Mutating a minibinder against a Nocardia resolvase-like protein

Target, a resolvase-like protein from Nocardia: MNKQISKPAGAHWFTRTPADIGFAHRRKRRRTVVKTAIGYVRTDLAGPSRPRYETLIRTTAVDLGYELLGTLVLAATPLTRLQFLATELAADVVLCPTFEHLEGQVPTGLLTVTDVIVLDPFTTYSRRNPQLLV

Starting binder: SEEEVERIIRRARKRFPFLSRKNLRFLRVVLRHILNSLDEAGNADFEIIFPLRGRFYGKGLILRVRVRRQ

Predicted complex (target, then binder):
């Protein structure tokens, strides 16, 4: 029973939109059937690099033509959680800053459900090919 | 904790109406998974960053979710 009076979810948001929050959708830009991405950043590893990692995730998704659904930022957690999230979201790729974020190597289980891209150094791993790559 | 997940979703949608349905689905899936798998202490602390457009690509809307027992 973890839903006793937790204070109204404790959700806090930091709205820092530079110019406009009118990014409603891309109705006037390009409308193509695009693959989706999710980002993953560990708070315990990112440190002062966190803004750079967030930027890399977003810019890489844009550069490769993925629709970035969002980036999950949390402390270390079992990588099976990331696998479950990619599965439920039907994500086509998971973008992650470094191999350390994935505990040194891309988990085979994660590759059964999604592509993975490690951003630094930039390395891509294809789904349904659980060949172990560095 | 489904009720808590949906409350958070409604608040996010009301406060930030520009969030797409896909953004909200991402939020819902993450909340449902993490809040339903909290440890016995009932704690979670995580953030979700939704991308913003334009030349401010390094910035995003940050939603921090912190659940703790008190």
């Amino acid at each position: 029973m973890n839903k006793q009076i937790s204070k109204p979810a404790g959700a806090h948001w930091f709205t820092r939109t530079p110019a406009d929050i009118g990014f409603a959708h891309r109705r006037k830009r390009r409308r193509t059937v695009v693959k989706t991405a999710i980002g993953y950043v560990r708070t315990d590893l990112a440190g002062p690099s966190r803004p750079r990692y967030e930027t890399l995730i977003r810019t890489t998704a844009v550069d490769l033509g993925y629709e970035l659904l969002g980036t999950l930022v949390l402390a270390a957690t079992p990588l099976t959680r990331l696998q479950f999230l990619a599965t439920e979201l039907a994500a086509d790729v998971v973008l992650c800053p470094t191999f350390e974020h994935l505990e040194g190597q891309v988990p085979t289980g994660l590759l059964t459900v999604t592509d993975v891209i490690v951003l630094d150094p930039f390395t891509t791993y294809s789904r349904r090919n659980p060949q172990l790559l560095v | 904790s489904e009720e808590e997940v949906e409350r958070i979703i409604r608040r996010a949608r009301k406060r930030f109406p520009f969030l797409s349905r896909k953004n909200l689905r991402f939020l819902r899936v993450v909340l449902r998974h993490i809040l339903n798998s909290l440890d016995e202490a009932g704690n979670a602390d995580f953030e979700i960053i939704f991308p913003l457009r334009g030349r401010f690509y390094g910035k995003g809307l940050i939603l921090r979710v912190r659940v703790r027992r008190q």

All structures and outcomes below were predicted by computer, and none was tested experimentally.

1. The first mutant changed arginine 66 to glutamine in the binder's second strand, where the arginine grazed the target's Gly10 and Ala11. The prediction was essentially unchanged, so the starting design remained the running best. The binder shifted and Gln66 formed a backbone hydrogen bond with Gly10, suggesting that the arginine side chain had contributed little.

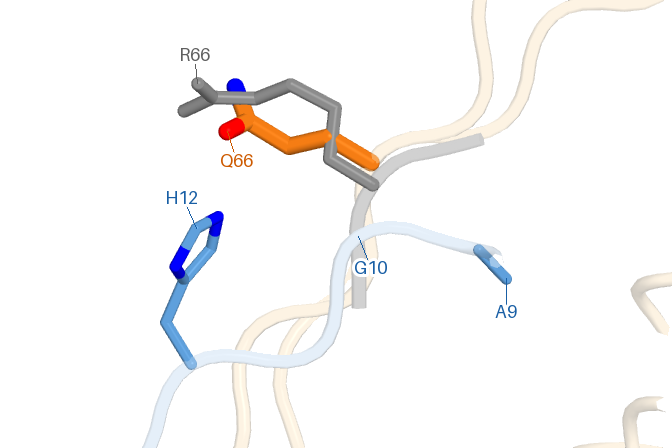
Arginine 66 to glutamine near target Ala9, Gly10 and His12, with the old side chain gray, the new one orange and target residues blue. These views use one predicted model apiece and draw its polar contacts as dashes; the description keeps to bonds found in a majority of the models.

2. This mutant combined lysine 22 to arginine with glycine 58 to threonine. Lys22, in the second helix, formed a salt bridge with target Glu67 and rested against Leu69; Gly58, in a loop, brushed target Arg58. With no predicted gain or loss, neither was kept. Arg22 preserved the positive charge and both contacts, while Thr58 met the target only lightly.

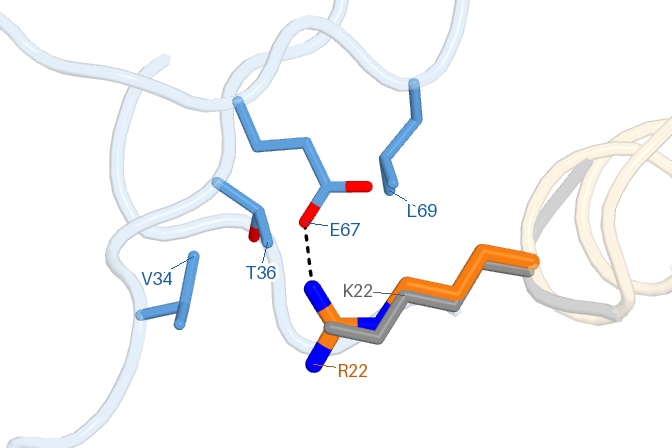
Lysine 22 to arginine beside target Glu67 and Leu69.

3. Isoleucine 62 to tryptophan enlarged a second-strand residue that had skimmed target Phe14 and Arg50. A predicted loss followed, and the mutation was dropped. Trp62 lay against target Thr55 and Arg58, and binder Arg64 gained a salt bridge with target Glu54. Accommodating the large ring may have pushed the binder into a less favorable position.

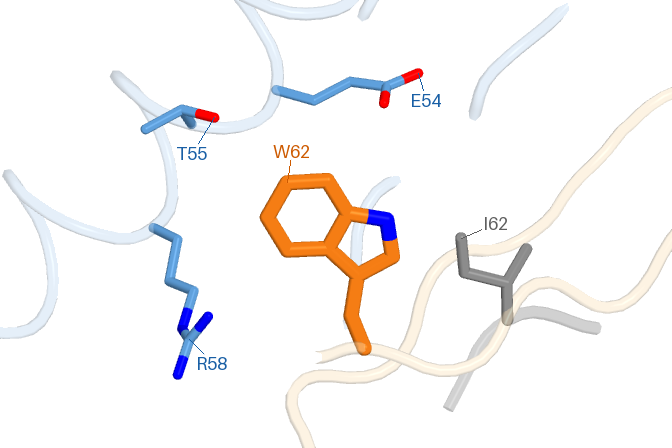
Isoleucine 62 to tryptophan near target Glu54, Thr55 and Arg58.

4. Next, phenylalanine 16 to tryptophan altered a loop residue resting on target Trp13, while isoleucine 62 to threonine shrank that lightly engaged strand residue. The prediction stayed level, and both were set aside. Trp16 still met Trp13, and Thr62 had no lasting contact. Position 62 apparently tolerated a small side chain better than a bulky one.

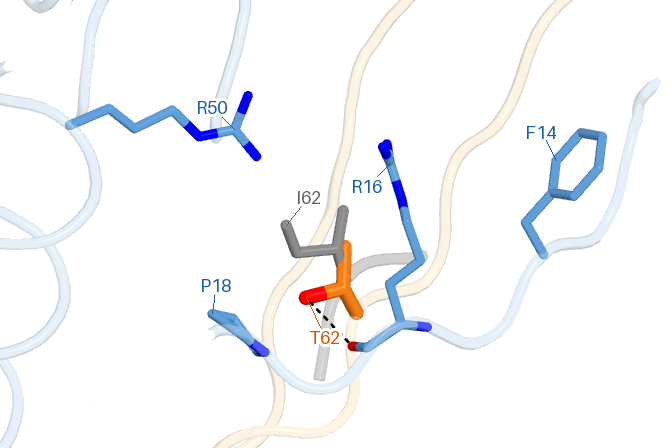
Isoleucine 62 to threonine near target Phe14, Arg16 and Arg50.

5. Glutamate 4 to aspartate was paired with glutamate 47 to isoleucine. Glu4, in the first helix, touched target Ala9. Glu47, in the first strand, made a salt bridge with target Arg50 and a backbone hydrogen bond with Val73. The predicted outcome was neutral, and neither was retained. Asp4 lost its contact, while Ile47 kept the backbone bond and leaned against Val73, a nonpolar contact that may have offset the missing salt bridge.

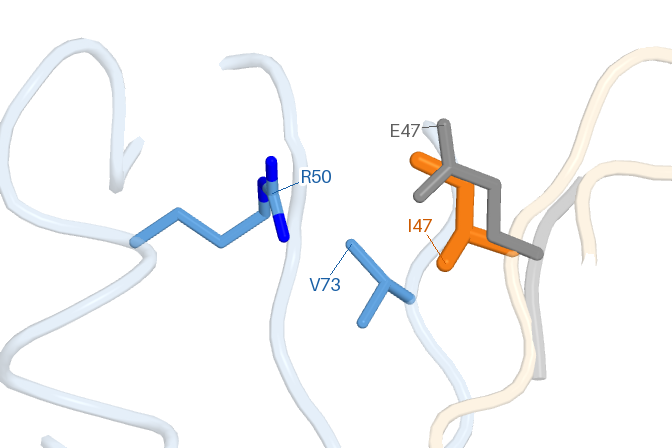
Glutamate 47 to isoleucine beside target Arg50 and Val73.

6. Glutamate 47 to aspartate shortened the partner of target Arg50 and Val73 by one methylene group. This produced a predicted gain and became the running best. Asp47 kept both bonds, and binder Phe46, Leu61 and Ile62 gained contacts with target Leu72, Trp13 and Arg16, respectively. The shorter acid probably held the salt bridge with less flexibility, letting the neighboring residues settle against the target.

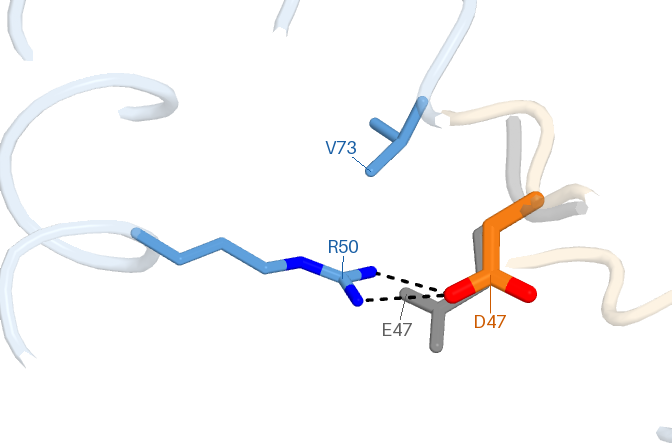
Glutamate 47 to aspartate beside target Arg50 and Val73.

7. Phenylalanine 16 to histidine was combined with phenylalanine 26 to tyrosine. Phe16 touched target Trp13, and Phe26 reached from the second helix into a largely nonpolar patch of target Ile38, Leu69, Gly70, Thr71 and Leu89. The pair was discarded after a predicted loss. His16 left Trp13, while Tyr26 lost Thr71 and hydrogen-bonded to the Leu72 backbone. Burying a hydroxyl may have been costly, but either mutation could have been responsible.

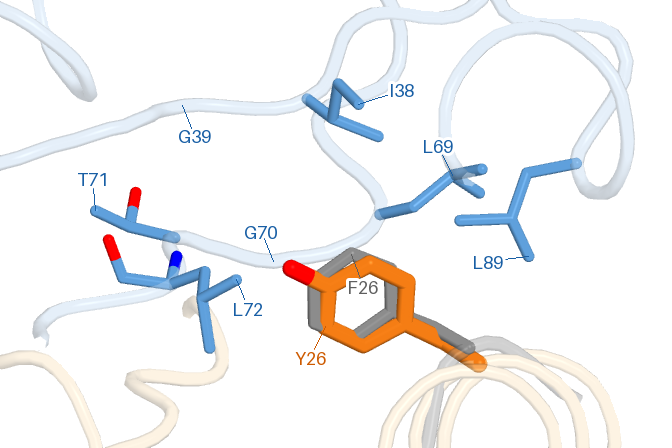
Phenylalanine 26 to tyrosine among target Ile38, Leu69, Thr71, Leu72 and Leu89.

8. Glycine 60 to alanine added a methyl group where the second strand passed lightly over target Phe14, Thr15 and Arg16. It made no clear predicted difference and was not kept. Ala60 had no consistent contact, and three other binder residues drew away from target Trp13, suggesting that those contacts were dispensable.

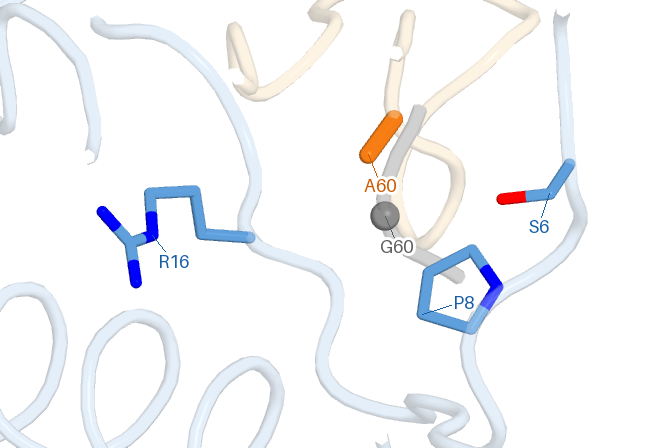
Glycine 60 to alanine near target Ser6, Pro8 and Arg16.

9. Arginine 11 to phenylalanine changed a first-helix residue with no regular target contact, and aspartate 47 to tyrosine replaced the partner of target Arg50 and Val73. The predicted loss was large, so Arg11 and Asp47 stayed. Phe11 made no lasting contact. Tyr47 lay against Thr43 and Val73 and kept the backbone bond, but lost the salt bridge. Since isoleucine had been tolerated without that bridge, the ring's bulk was a plausible culprit, although Phe11 may have contributed.

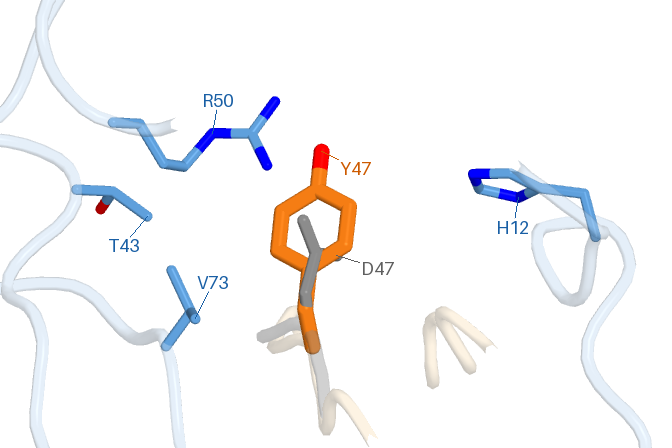
Aspartate 47 to tyrosine among target His12, Thr43, Arg50 and Val73.

10. Arginine 15 to tryptophan, at a first-helix position touching target Trp13, accompanied phenylalanine 26 to leucine in the nonpolar patch. The mutant was predicted to match the running best and was not adopted. Trp15 lost Trp13, and Leu26 reached only Leu69 and Leu89. The binder shifted, bringing its Val30 and Ile48 against target Leu72, which perhaps compensated for the smaller side chain.

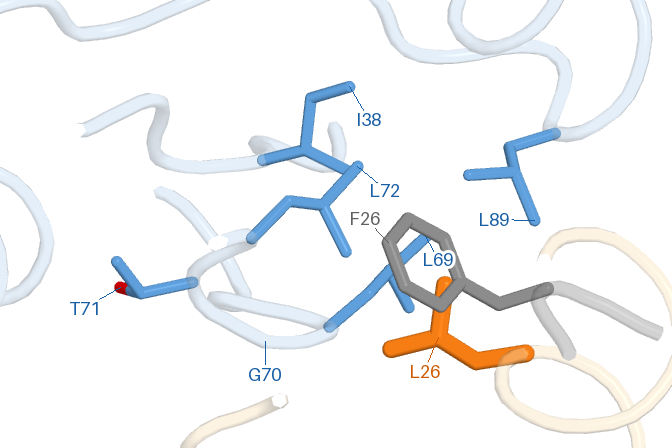
Phenylalanine 26 to leucine among target Ile38, Leu69, Thr71, Leu72 and Leu89.

11. Phenylalanine 16 to tyrosine added a hydroxyl to the loop residue beside target Trp13. The prediction hardly moved, and Phe16 stayed. Tyr16 had no persistent contact, again suggesting that little depended on Trp13.

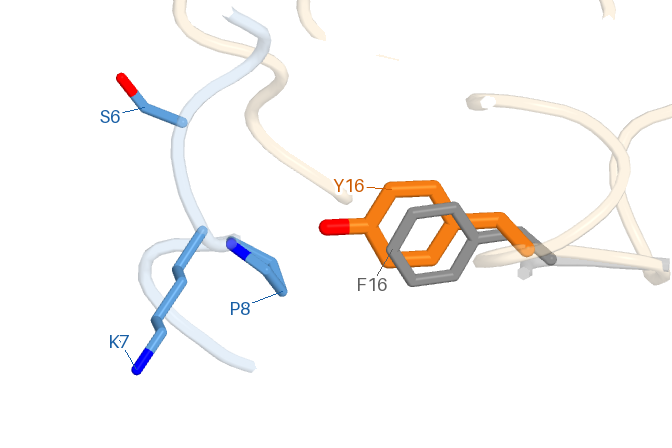
Phenylalanine 16 to tyrosine near target Ser6, Lys7 and Pro8.

12. Lysine 22 to arginine was then tried alone, at the position contacting target Glu67 and Leu69. Neither a predicted gain nor a loss emerged, and lysine was retained. Arg22 reproduced both contacts, so either basic residue seemed adequate.

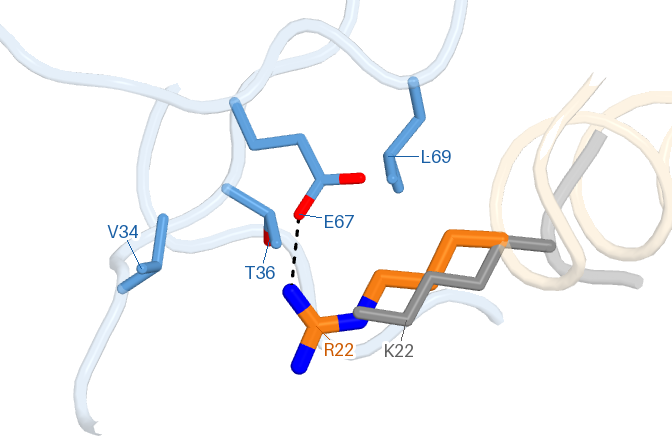
Lysine 22 to arginine beside target Glu67 and Leu69.

13. Isoleucine 48 to valine and isoleucine 49 to valine trimmed adjacent first-strand residues. Ile48 grazed target Thr71 and Leu72; Ile49 pressed against Glu54 and Val73 and made a backbone hydrogen bond with Thr71. Together they gave a predicted gain and joined Asp47 in the running best. Val48 only brushed Thr71, and Val49 kept just the backbone bond. Binder Phe26 now reached target Leu72, and the binder's Gly58 backbone hydrogen-bonded to target Arg58. Smaller, strand-favoring side chains may have allowed a closer fit, though neither was tested alone.

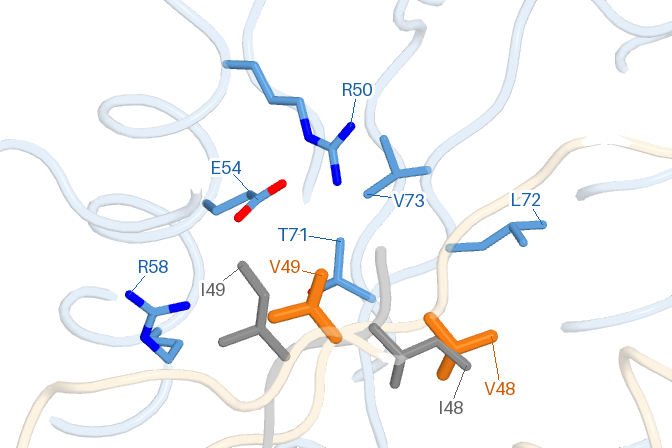
Isoleucines 48 and 49 to valine near target Glu54, Thr71, Leu72 and Val73.

14. Glutamate 4 to glutamine removed a charge from a first-helix position that by now had no stable target contact. The predicted effect was negligible, and the mutation was left out. Gln4 also stayed clear of the target, which probably explained the result.

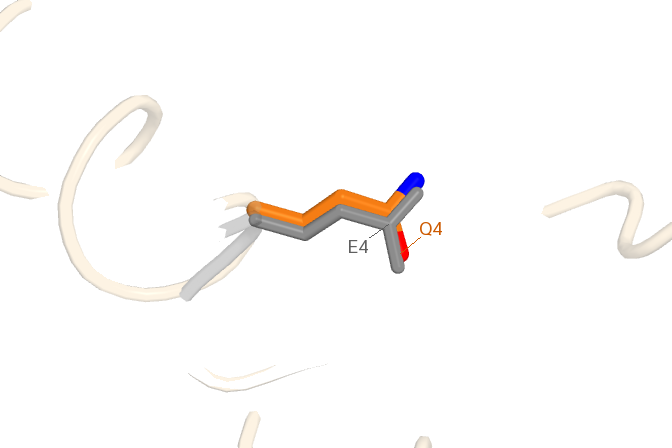
Glutamate 4 to glutamine, with no target residue close enough to draw.

15. Glycine 58 to arginine altered the binder loop residue whose backbone bonded to target Arg58. This mutant tied with the running best in the prediction and was passed over. The new arginine kept that bond and touched target Thr59, and the backbone of binder Tyr57 also bonded to target Arg58. These extra contacts did not explain the flat result.

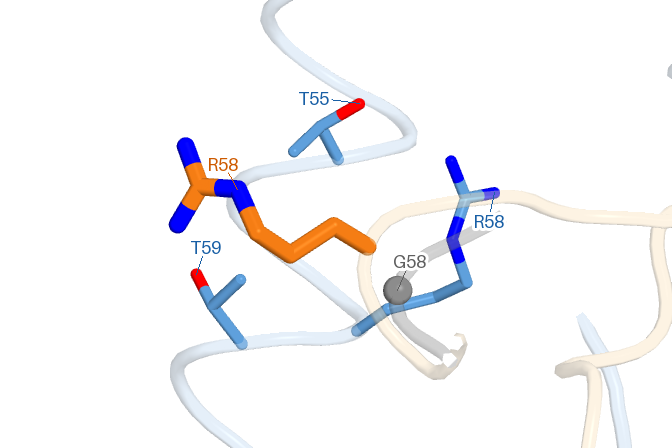
Binder glycine 58 to arginine near target Thr55, Arg58 and Thr59.

16. Lysine 22 to glutamate reversed the charge facing target Glu67, while aspartate 47 to glutamate lengthened the partner of target Arg50. A large predicted loss resulted, and both were rejected. Glu22 still touched Leu69 but lost its salt bridge. Glu47 kept its bonds, although binder Phe46 lost target Leu72. Repulsion between Glu22 and Glu67 probably added to the cost of undoing the earlier gain at position 47.

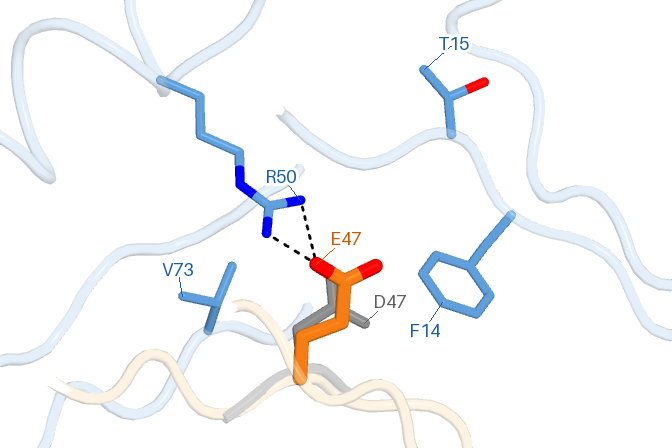
Aspartate 47 to glutamate near target Arg50 and Val73.

The best design overall was mutant 13, carrying Asp47, Val48 and Val49. It showed a large predicted gain over the start and a confidently modelled interface.

Final binder: SEEEVERIIRRARKRFPFLSRKNLRFLRVVLRHILNSLDEAGNADFDVVFPLRGRFYGKGLILRVRVRRQ

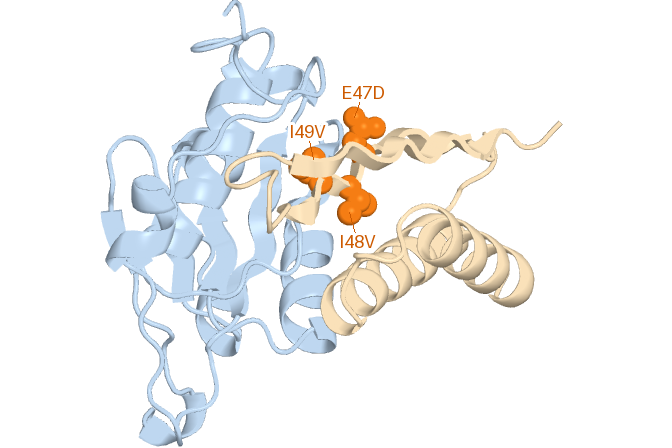
The final complex, with the target pale blue, the binder pale orange and side chains that differ from the start as orange spheres.

The predictions favored a binder that gripped this target with a helix and a strand. On the helix, position 22 suited lysine or arginine opposite target Glu67, and position 26 suited a nonpolar side chain near target Ile38, Leu69 and Leu89. Binder Val29, Val30, His33, Ile34 and Ser37 covered the target helix spanning Arg81 to Leu89, but were never varied. The strand paired its backbone with target Thr71 and Val73, and did best with compact side chains: aspartate at 47, facing target Arg50, and valines at 48 and 49.

The predictions argued against tryptophan at binder position 62 and, less certainly because they came with other mutations, against tyrosine at 26 or 47 and glutamate at 22. Contacts with the target's N-terminal segment around Trp13 appeared to matter little.